The binder, an antibody Fv, covered an arginine-rich surface of helices and an adjoining loop on an XRE family transcriptional regulator from Parafrankia sp. EUN1f. All structures and outcomes here were computed by a structural model and remain unverified predictions.

Target sequence: MMAVMASTTVRVDGTEIRRRRIWLRYPQREMAAKIGMDQGYLSRLECGRRDRVSVQMLARIEAHLGRLDEPASTPRPSIPVESS

Starting design: VH: EVHLVESGGALVKPGGSLKLSCAASGFTLSNRMMSWVRQTPDKRLEWVATILNDEGLIYYPDSVKGQFTISRDNAKNTLYLQMSSLKSEDTAMYYCSIRKSVSEVYWGQGTSVTVSS VL: DVLMTQTPLSLPVSLGDQASISCKSSQSLLEEDGDNYLEWYLQKPGQSPKLLVYKASNRASGVPDRFSGSGSGTDFTLKISRVEAEDLGTYYCFQDVNDPGAFGGGTKLEIK

The two are predicted to dock like this:
């Protein structure tokens, strides 16, 4: 059996990531740089071409967007509530 | 149901230009990963352009960089491929494709481009 | 650019045979999320390509379980346990882990 050296990964809701990023008016390039993610990968997450990140990366995303399994707590209440 | 319909393929002379369209129905193109893929007469498939998002993240292979331009009009739900300086090597069936998820991708029926004197 | 090498280029079979198609990539297709993003497509005569397998080993919706994908890193295999007439056509592997995306050269599955 091959030894697995990679970080643990988790499935993420890319639609919710995109919704919150846009809610904050956070340019995709800028957020990708701040969390240390390739912009192409972030774009693929947001459009559904990828759907997992490392646990460490999830923590960085959530530091910027809030916990993805909870309702958004950002200051833009006029944006629709999170998707089903 | 997702339908993609390509149009605009034609016979053109070398050095000419052509703009292909891909009209989508049953699915909104906004912020989707979409691509143009061509199939040359020898049946090889070649990816030629991808638009990853509405924020201008676009990729081309070196073989067509500077020659092809991908764009989309979200209001018309239509993807475009502008081709210039066409060469005989660009003769192919051109497909558009749209990625809906890790497990779902849709292709149109293709539109034929022939570059010949 | 990533080179995707498929073998064989032509695979003549009798119906009911097992078929095996190889795809080798010049660069690893292991993504930072731990999955291998290698896809298999089938193009039947007169049709556009259709997705058969995603993430190296997962069958797309509606794909019969006689299709199975395997492999990791740079070496991948598609197997068809019992070839049926509807399986005939050309098979392509594809990657977009490394931009630009790239297809293999194709494997034509045809009757002996």
């Amino acid at each position: 059996m091959m030894a697995v050296m990679a970080s643990t990964t988790v499935r993420v809701d890319g639609t919710e990531i995109r919704r919150r990023r846009i809610w904050l008016r956070y340019p995709q390039r800028e957020m990708a740089a701040k969390i240390g993610m390739d912009q192409g990968y972030l774009s693929r997450l947001e459009c559904g071409r990828r759907d997992r990140v490392s646990v460490q990366m999830l923590a960085r995303i959530e530091a910027h967007l809030g916990r993805l399994d909870e309702p958004a707590s950002t200051p833009r209440p006029s944006i629709p509530v999170e998707s089903s | 149901e997702v339908h993609l319909v390509e149009s605009g393929g034609a016979l053109v002379k070398p050095g000419g230009s052509l703009k292909l369209s891909c009209a989508a129905s049953g699915f909104t193109l906004s912020n989707r990963m979409m691509s143009w893929v061509r199939q040359t007469p020898d049946k090889r498939l070649e990816w030629v352009a991808t638009i990853l998002n509405d924020e201008g993240l676009i990729y081309y292979p070196d073989s067509v960089k500077g020659q092809f331009t991908i764009s989309r009009d979200n209001a018309k739900n239509t993807l475009y491929l502008q081709m210039s300086s066409l060469k005989s090597e660009d003769t192919a069936m051109y497909y558009c494709s749209i990625r809906k998820s890790v497990s779902e991708v849709y292709w149109g029926q293709g539109t034929s481009v022939t570059v010949s004197s | 650019d990533v080179l995707m090498t498929q073998t064989p280029l032509s695979l003549p079979v009798s119906l009911g045979d097992q078929a095996s198609i190889s795809c080798k990539s010049s660069q690893s297709l292991l993504e930072e999320d731990g999955d291998n993003y290698l896809e298999w497509y089938l193009q039947k005569p007169g049709q556009s390509p259709k997705l058969l397998v995603y993430k190296a080993s997962n069958r797309a919706s509606g794909v019969p379980d006689r299709f199975s994908g395997s492999g990791s890193g740079t070496d991948f295999t598609l197997k068809i346990s019992r070839v049926e007439a509807e399986d005939l056509g050309t098979y392509y592997c594809f990657q977009d882990v490394n931009d630009p995306g790239a297809f293999g050269g194709g494997t034509k599955l045809e009757i002996k």

Binder residues are prefixed HC (heavy chain) or LC (light chain) and numbered sequentially along each chain, not by an antibody scheme. Unprefixed residues belong to the target. Each design was built on and compared with the template, the best design up to that point.

At the start, HC CDR-H2 lay against Q28, Q39, S43 and R44, while HC V102 hydrogen-bonded backbone to backbone with G48. LC E31, LC E39, LC D96 and LC D99 formed salt bridges among R44, R49 and R50.

Once HC M33D, LC E31M, LC E32V and LC D33W were made, the predicted interaction was severely undermined. The model could not place the variant reliably. HC M33 had packed against R49, and the three CDR-L1 acids had supplied contacts with Y41, R50 and R52, including a salt bridge to R50. Stripping negative charge from a loop facing arginines was a plausible cause, though no mutation was tested alone.

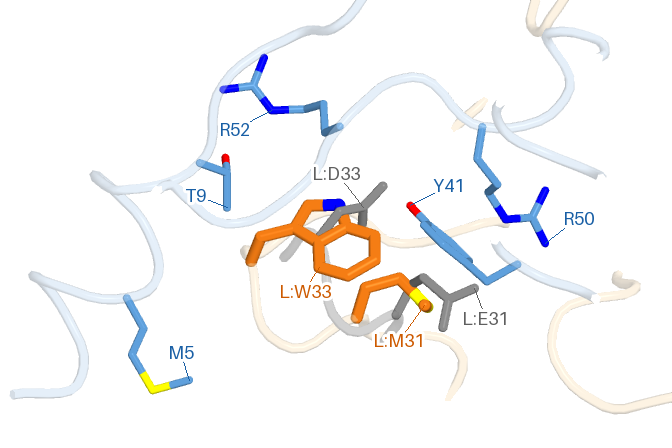
LC D33W and LC E31M near target Y41, R50 and R52, with old side chains gray, new ones orange and target residues blue. In every panel, a dashed line is a polar contact in that particular model; the discussion ignores those that don't recur across predictions.

HC L57V with LC Y37I gave what was likely a far poorer binder than the template. No dependable pose emerged. HC L57 had rested on Q39 and LC Y37 on R50. Both replacements were shorter and β-branched, and isoleucine lacked the flat ring that can lie along an arginine, so either contact may have suffered.

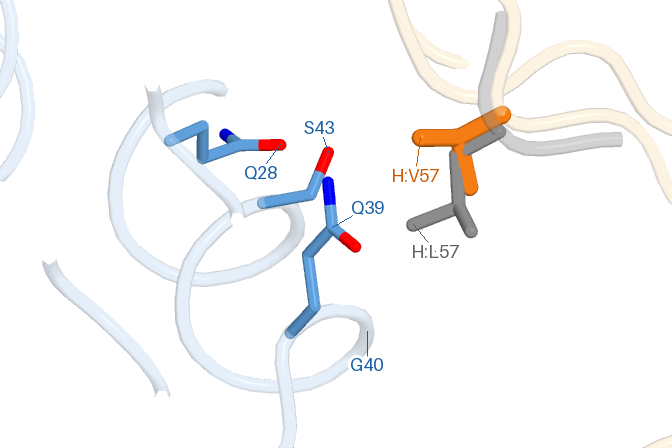
HC L57V, overlaid on the template's pose, near Q28, Q39 and S43.

As a result of HC L57N and LC G101F, predicted affinity increased. HC N57 traded the leucine's packing on Q39 for packing and a hydrogen bond with S43, suggesting that a small amide suited this polar patch. LC F101, in CDR-L3, only grazed R44. Elsewhere HC R32 gained a hydrogen bond to the C47 backbone and HC V102 met D51, while LC D99 lost its salt bridge to R44. This design became the template.

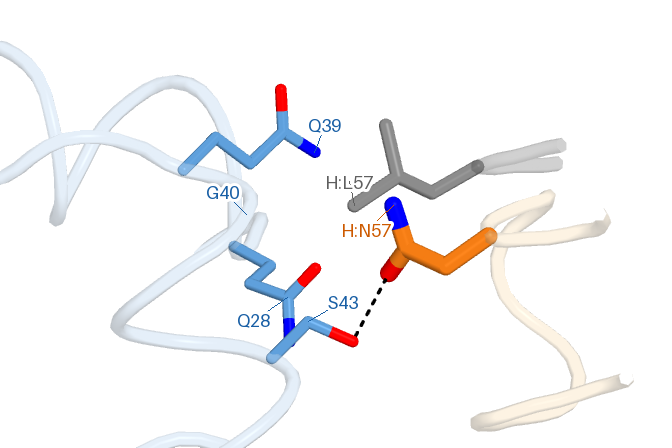
HC L57N beside Q28, Q39 and S43.

In silico, HC R32A with LC Y37W lowered affinity. Alanine in CDR-H1 could not donate the arginine's hydrogen bond to the C47 backbone and scarcely reached that residue. LC W37 packed against R49 as well as R50, but LC E31 lost its packing on R50. The broader ring apparently did not make up for these losses.

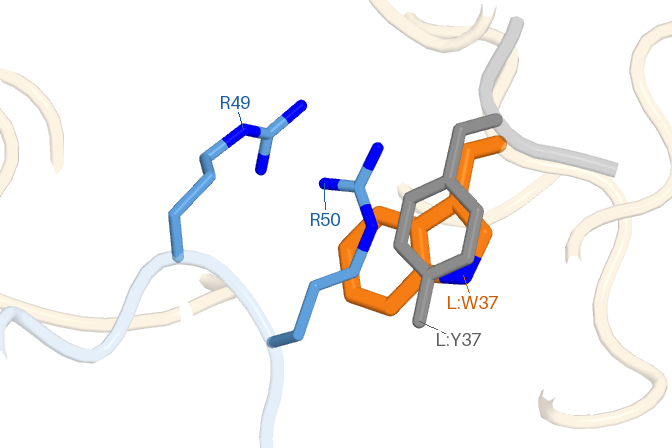
LC Y37W beside R49 and R50.

Relative to the template, HC S101T and LC D96E greatly weakened the modelled association. The variant had no reliable pose. HC S101, in CDR-H3, had only brushed G48, whereas LC D96, in CDR-L3, had a salt bridge to R49 and a backbone hydrogen bond to R44. Glutamate preserved the charge, so its extra length, or the added methyl of HC T101, may have been the difficulty.

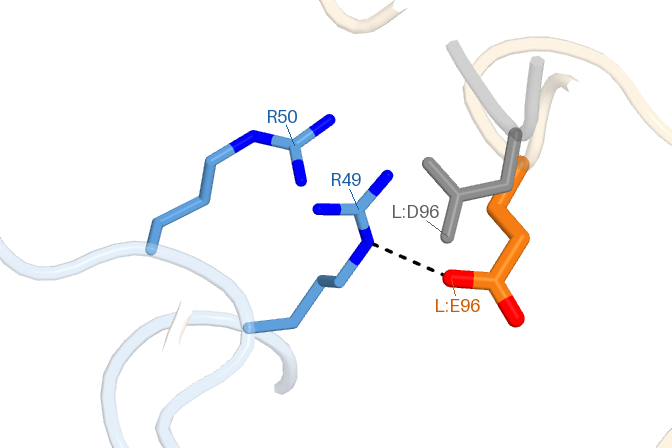
LC D96E beside R49 and R50.

Judged against the template, the predicted hold of the HC L52M, LC D35E variant was neither firmer nor looser. HC M52 packed against R44 where the leucine had met C47, one nonpolar contact replacing another. LC 35 stayed at the fringe of R52 with either acid. The template was kept.

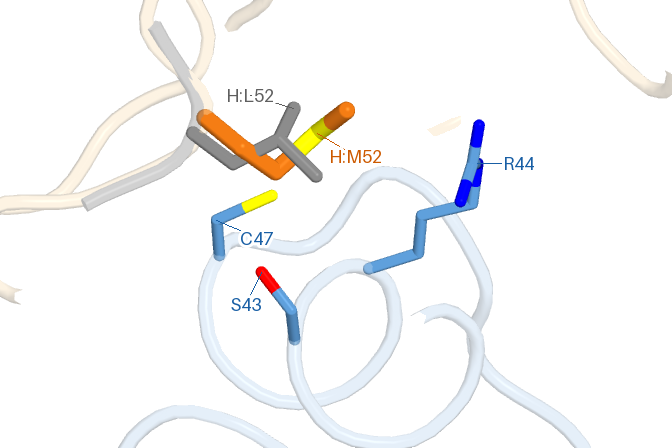
HC L52M among S43, R44 and C47.

Once HC N57K, HC Y59H, HC S101R and LC F101Y were made, the computed interaction was badly undermined. The binder adopted a different pose. HC K57 left S43 for L24, HC H59 and LC Y101 moved from the edge of R44 to W23 and R25, and HC R101 reached E70 and A72. Two added positive charges may have disfavored the original basic surface, and the new contacts did not compensate.

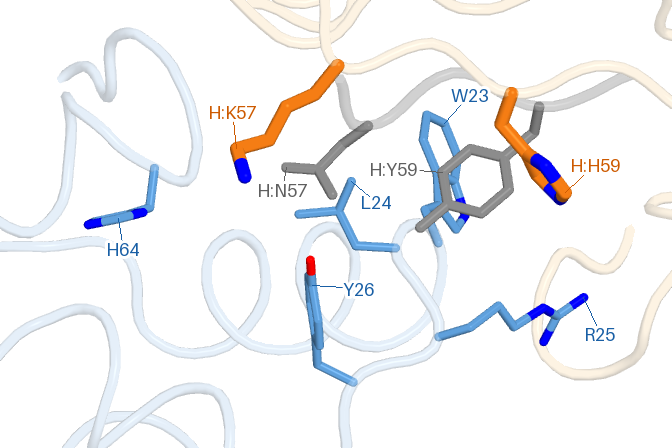
HC N57K and HC Y59H near W23, L24 and R25, with the template overlaid on the variant's pose.

HC R32L, HC M33F, HC N57M and LC D96I made for a much poorer predicted binder. The model settled on no trustworthy pose. Three of these mutations removed polar side chains that had bonded to C47, S43 and R49, and HC M33F put a rigid ring where a flexible chain had packed on R49. Hydrophobic bulk seemed a poor substitute for those bonds.

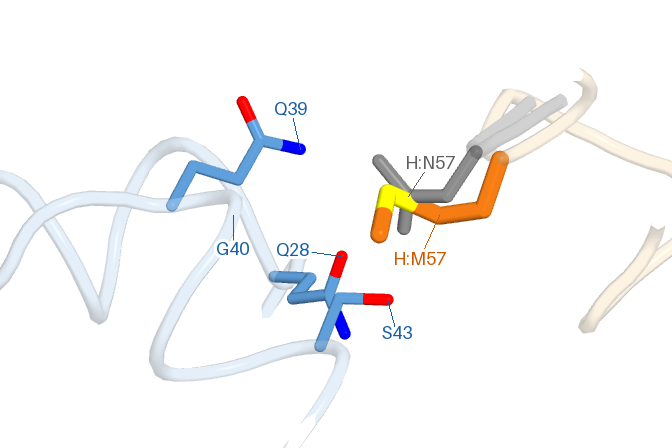
HC N57M, overlaid on the template's pose, near Q28, Q39 and S43.

With HC L52I and HC N53D, predicted affinity rose. HC I52 extended the leucine's contact with C47 to S43 and R44. HC D53 kept the hydrogen bond to S43 and added one to Q28, whose amide can donate to a carboxylate. Nearby, HC E55 engaged Q28 and Q39 and moved away from the like-charged E46, though it gave up a salt bridge to R18. The pair appeared to seat CDR-H2 better, and both were carried into the new template.

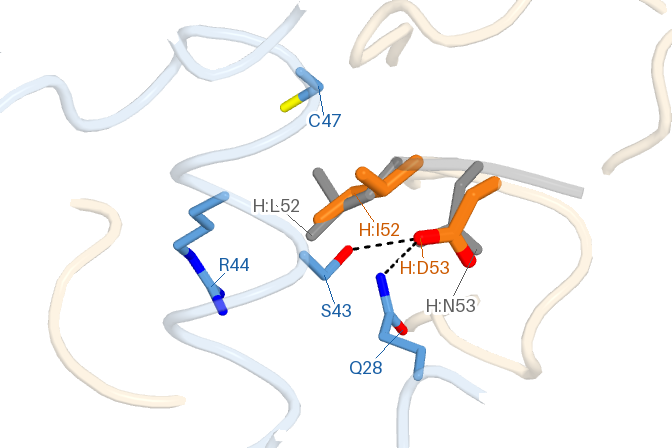
HC L52I and HC N53D with Q28, S43, R44 and C47.

In silico, LC D33V, LC Y37W, LC E39D and LC D96Y lowered affinity sharply. No credible pose was found. The mutations removed the acid that hydrogen-bonded to Y41, enlarged the ring on R50, shortened one partner of R49 and eliminated the acid bridging R49 and R50. Together they probably dismantled the acidic cradle around these arginines.

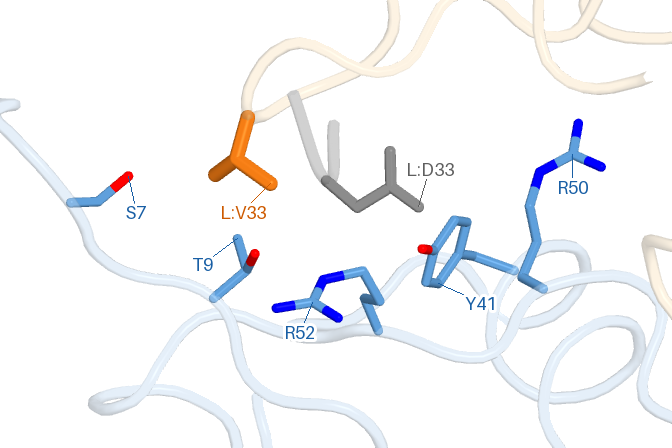
LC D33V, overlaid on the template's pose, near Y41, R50 and R52.

Relative to the template, HC L29I, HC R32K, HC R99S and LC P100D strengthened the predicted association. HC R99, in CDR-H3, had held a positive charge close to R49; the serine kept the packing and hydrogen-bonded to R49 instead. HC K32 bonded to the C47 backbone, which the arginine had by then only been grazing. HC 29 and LC 100 made no steady contact before or after, and HC E55 regained R18. Relief of repulsion was an attractive explanation, though not an isolated one. All four mutations entered the template.

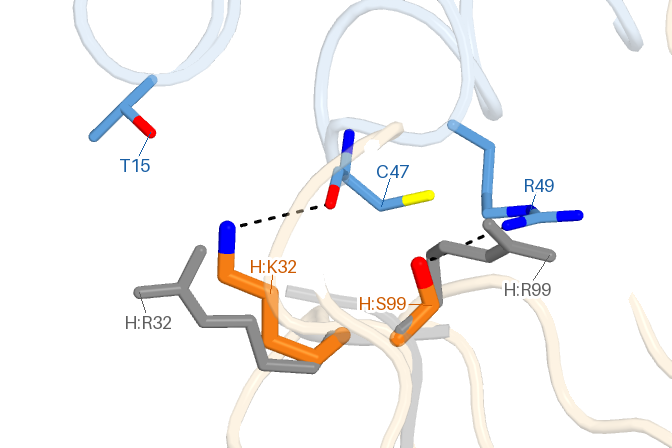
HC R99S and HC R32K with T15, C47 and R49.

Against this template, the HC N57Q, HC S99T variant had a looser predicted hold. HC Q57 packed on Q39 and S43 but lost the asparagine's hydrogen bonds to Q28 and S43. HC T99 still touched R49 without bonding to it, and HC E55 came close to E46. Each side chain kept its polar group and gained a carbon, which suggested that these bonds depended on exact geometry.

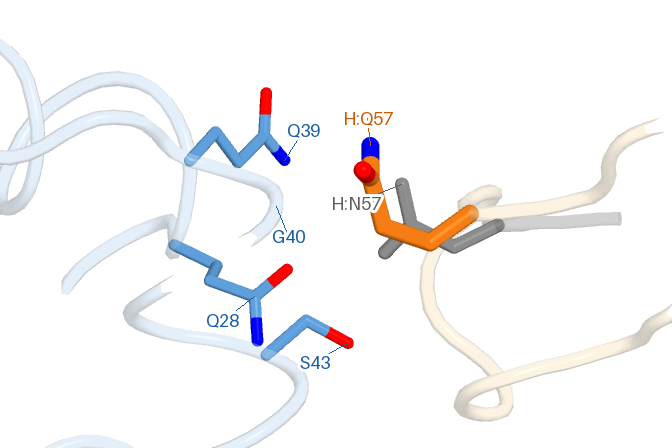
HC N57Q beside Q28, Q39 and S43.

Once HC I52R and LC Y37W were made, the modelled interaction was undermined. HC R52 still packed on S43 and R44 and reached C47, but it brought positive charge next to R44. HC D53 lost both hydrogen bonds, and HC K32 lost its bond to C47. LC W37 lay on R50 as the tyrosine had, so the disturbance seemed to center on the heavy chain.

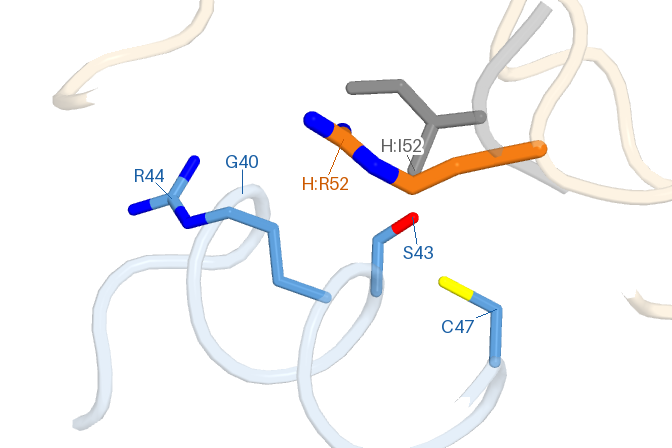
HC I52R among S43, R44 and C47.

HC D53T, HC S101Q, HC V102R and LC D96E yielded a likely far poorer binder. HC T53 merely packed on S43, without the aspartate's bonds to Q28 and S43. HC R102 lost the backbone pairing with G48 and the packing on D51, while HC Q101 only skimmed T15. LC E96 retained both salt bridges but not the backbone hydrogen bond to R50. The design apparently gave up several anchors at once.

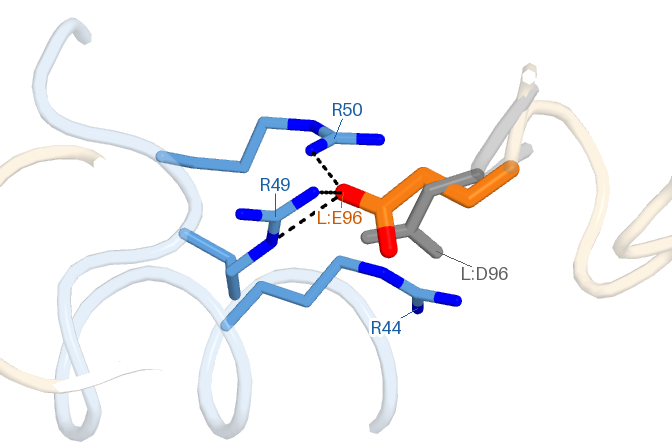
LC D96E with R44, R49 and R50.

As a result of HC D53I and HC S99D, computed affinity fell steeply. HC D99 replaced the serine's hydrogen bond with a salt bridge to R49, seemingly a good match. Isoleucine at HC 53, however, could bond to neither Q28 nor S43, and HC E55 and HC N57 also let go of Q28. That network probably mattered more than the new charge pair, although HC D99 may also have crowded the acids already around R49.

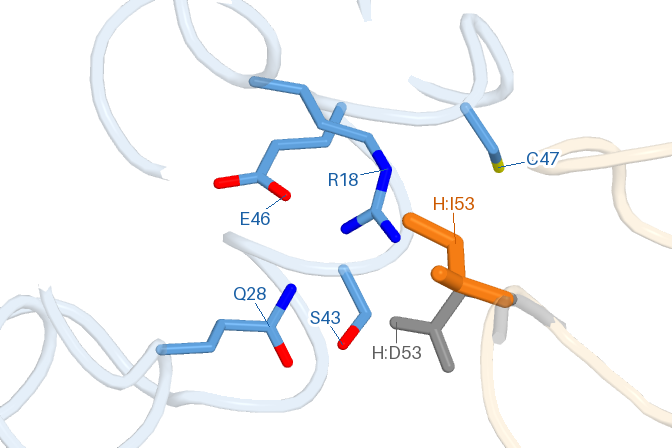
HC D53I near Q28, S43 and E46.

In silico, HC I52G, HC S101P, LC E31D and LC Y37F greatly lowered affinity. The variant could not be placed with confidence. Glycine removed the side chain that packed on S43 and R44, and proline constrained the backbone beside HC V102. In CDR-L1, the acid paired with R50 was shortened and the ring on R50 lost its hydroxyl. Any of these could have contributed.

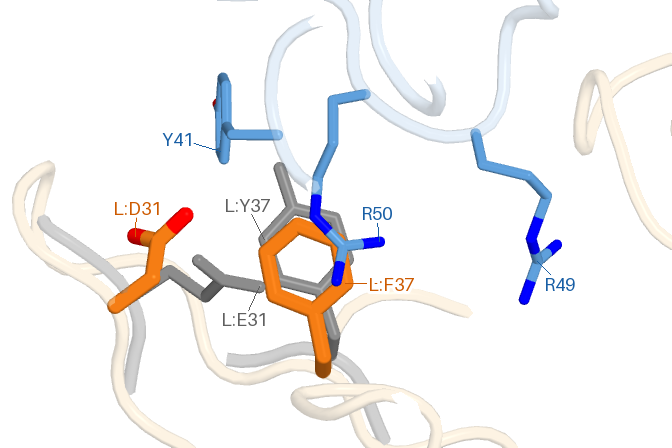
LC E31D and LC Y37F, overlaid on the template's pose, near Y41, R49 and R50.

Relative to the template, HC M33W and HC K100D weakened the predicted association. HC W33 added C47 to the methionine's contact with R49, but neighboring HC K32 lost its bond to the C47 backbone, perhaps displaced by the ring. HC 100 stayed peripheral as either lysine or aspartate. LC D33 also slipped off R52, and HC E55 approached E46.

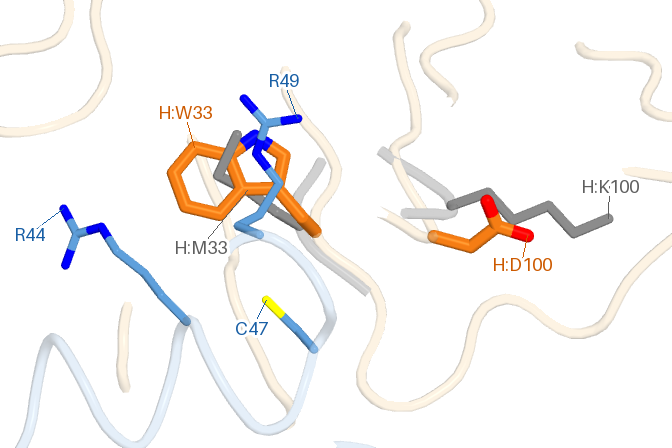
HC M33W and HC K100D near R44, C47 and R49.

The best design overall carried HC L29I, HC R32K, HC L52I, HC N53D, HC L57N, HC R99S, LC P100D and LC G101F. It was predicted to bind far better than the starting design, with a confidently modelled interface.

Final design: VH: EVHLVESGGALVKPGGSLKLSCAASGFTISNKMMSWVRQTPDKRLEWVATIIDDEGNIYYPDSVKGQFTISRDNAKNTLYLQMSSLKSEDTAMYYCSISKSVSEVYWGQGTSVTVSS VL: DVLMTQTPLSLPVSLGDQASISCKSSQSLLEEDGDNYLEWYLQKPGQSPKLLVYKASNRASGVPDRFSGSGSGTDFTLKISRVEAEDLGTYYCFQDVNDDFAFGGGTKLEIK

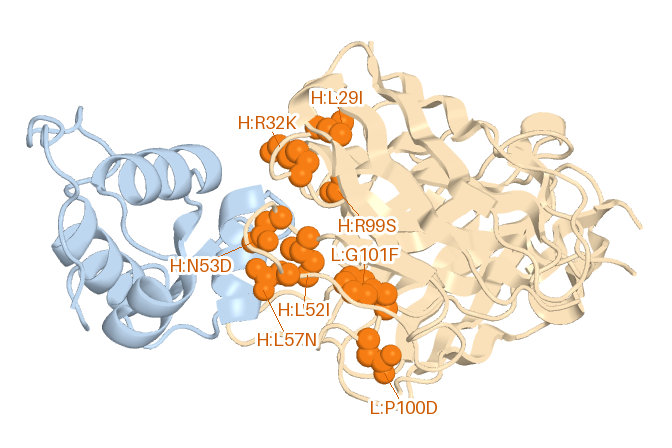
The whole final complex, with the target pale blue, the binder pale orange and side chains that differ from the start as orange spheres.

Because mutations always came in groups, the preferences at single positions were inferences. The predictions favored acids around the target's arginines: LC E39 and LC D96 at R49, LC E31 and LC D96 at R50, LC D99 at R44, and HC E55 at R18 and R21. HC M33 and LC Y37 supplied packing on R49 and R50, LC D33 bonded to Y41, and LC K55 paired with D51. Short polar side chains suited the hydrogen-bonding sites, with HC D53 and HC N57 at Q28 and S43 and HC S99 at R49. A medium-sized hydrophobic residue fitted HC 52, while HC K32 and the backbone of HC V102 held the main chain at C47 and G48.

The predictions disfavored positive charge beside R44 or R49, hydrophobic replacements for the light-chain acids or HC D53, and tryptophan added for extra packing. Every design that changed LC D96, LC Y37 or HC S101 fared worse, even when the substitution was conservative. Overall, the model favored complementary charge and side chains of just the right length to keep the hydrogen bonds intact.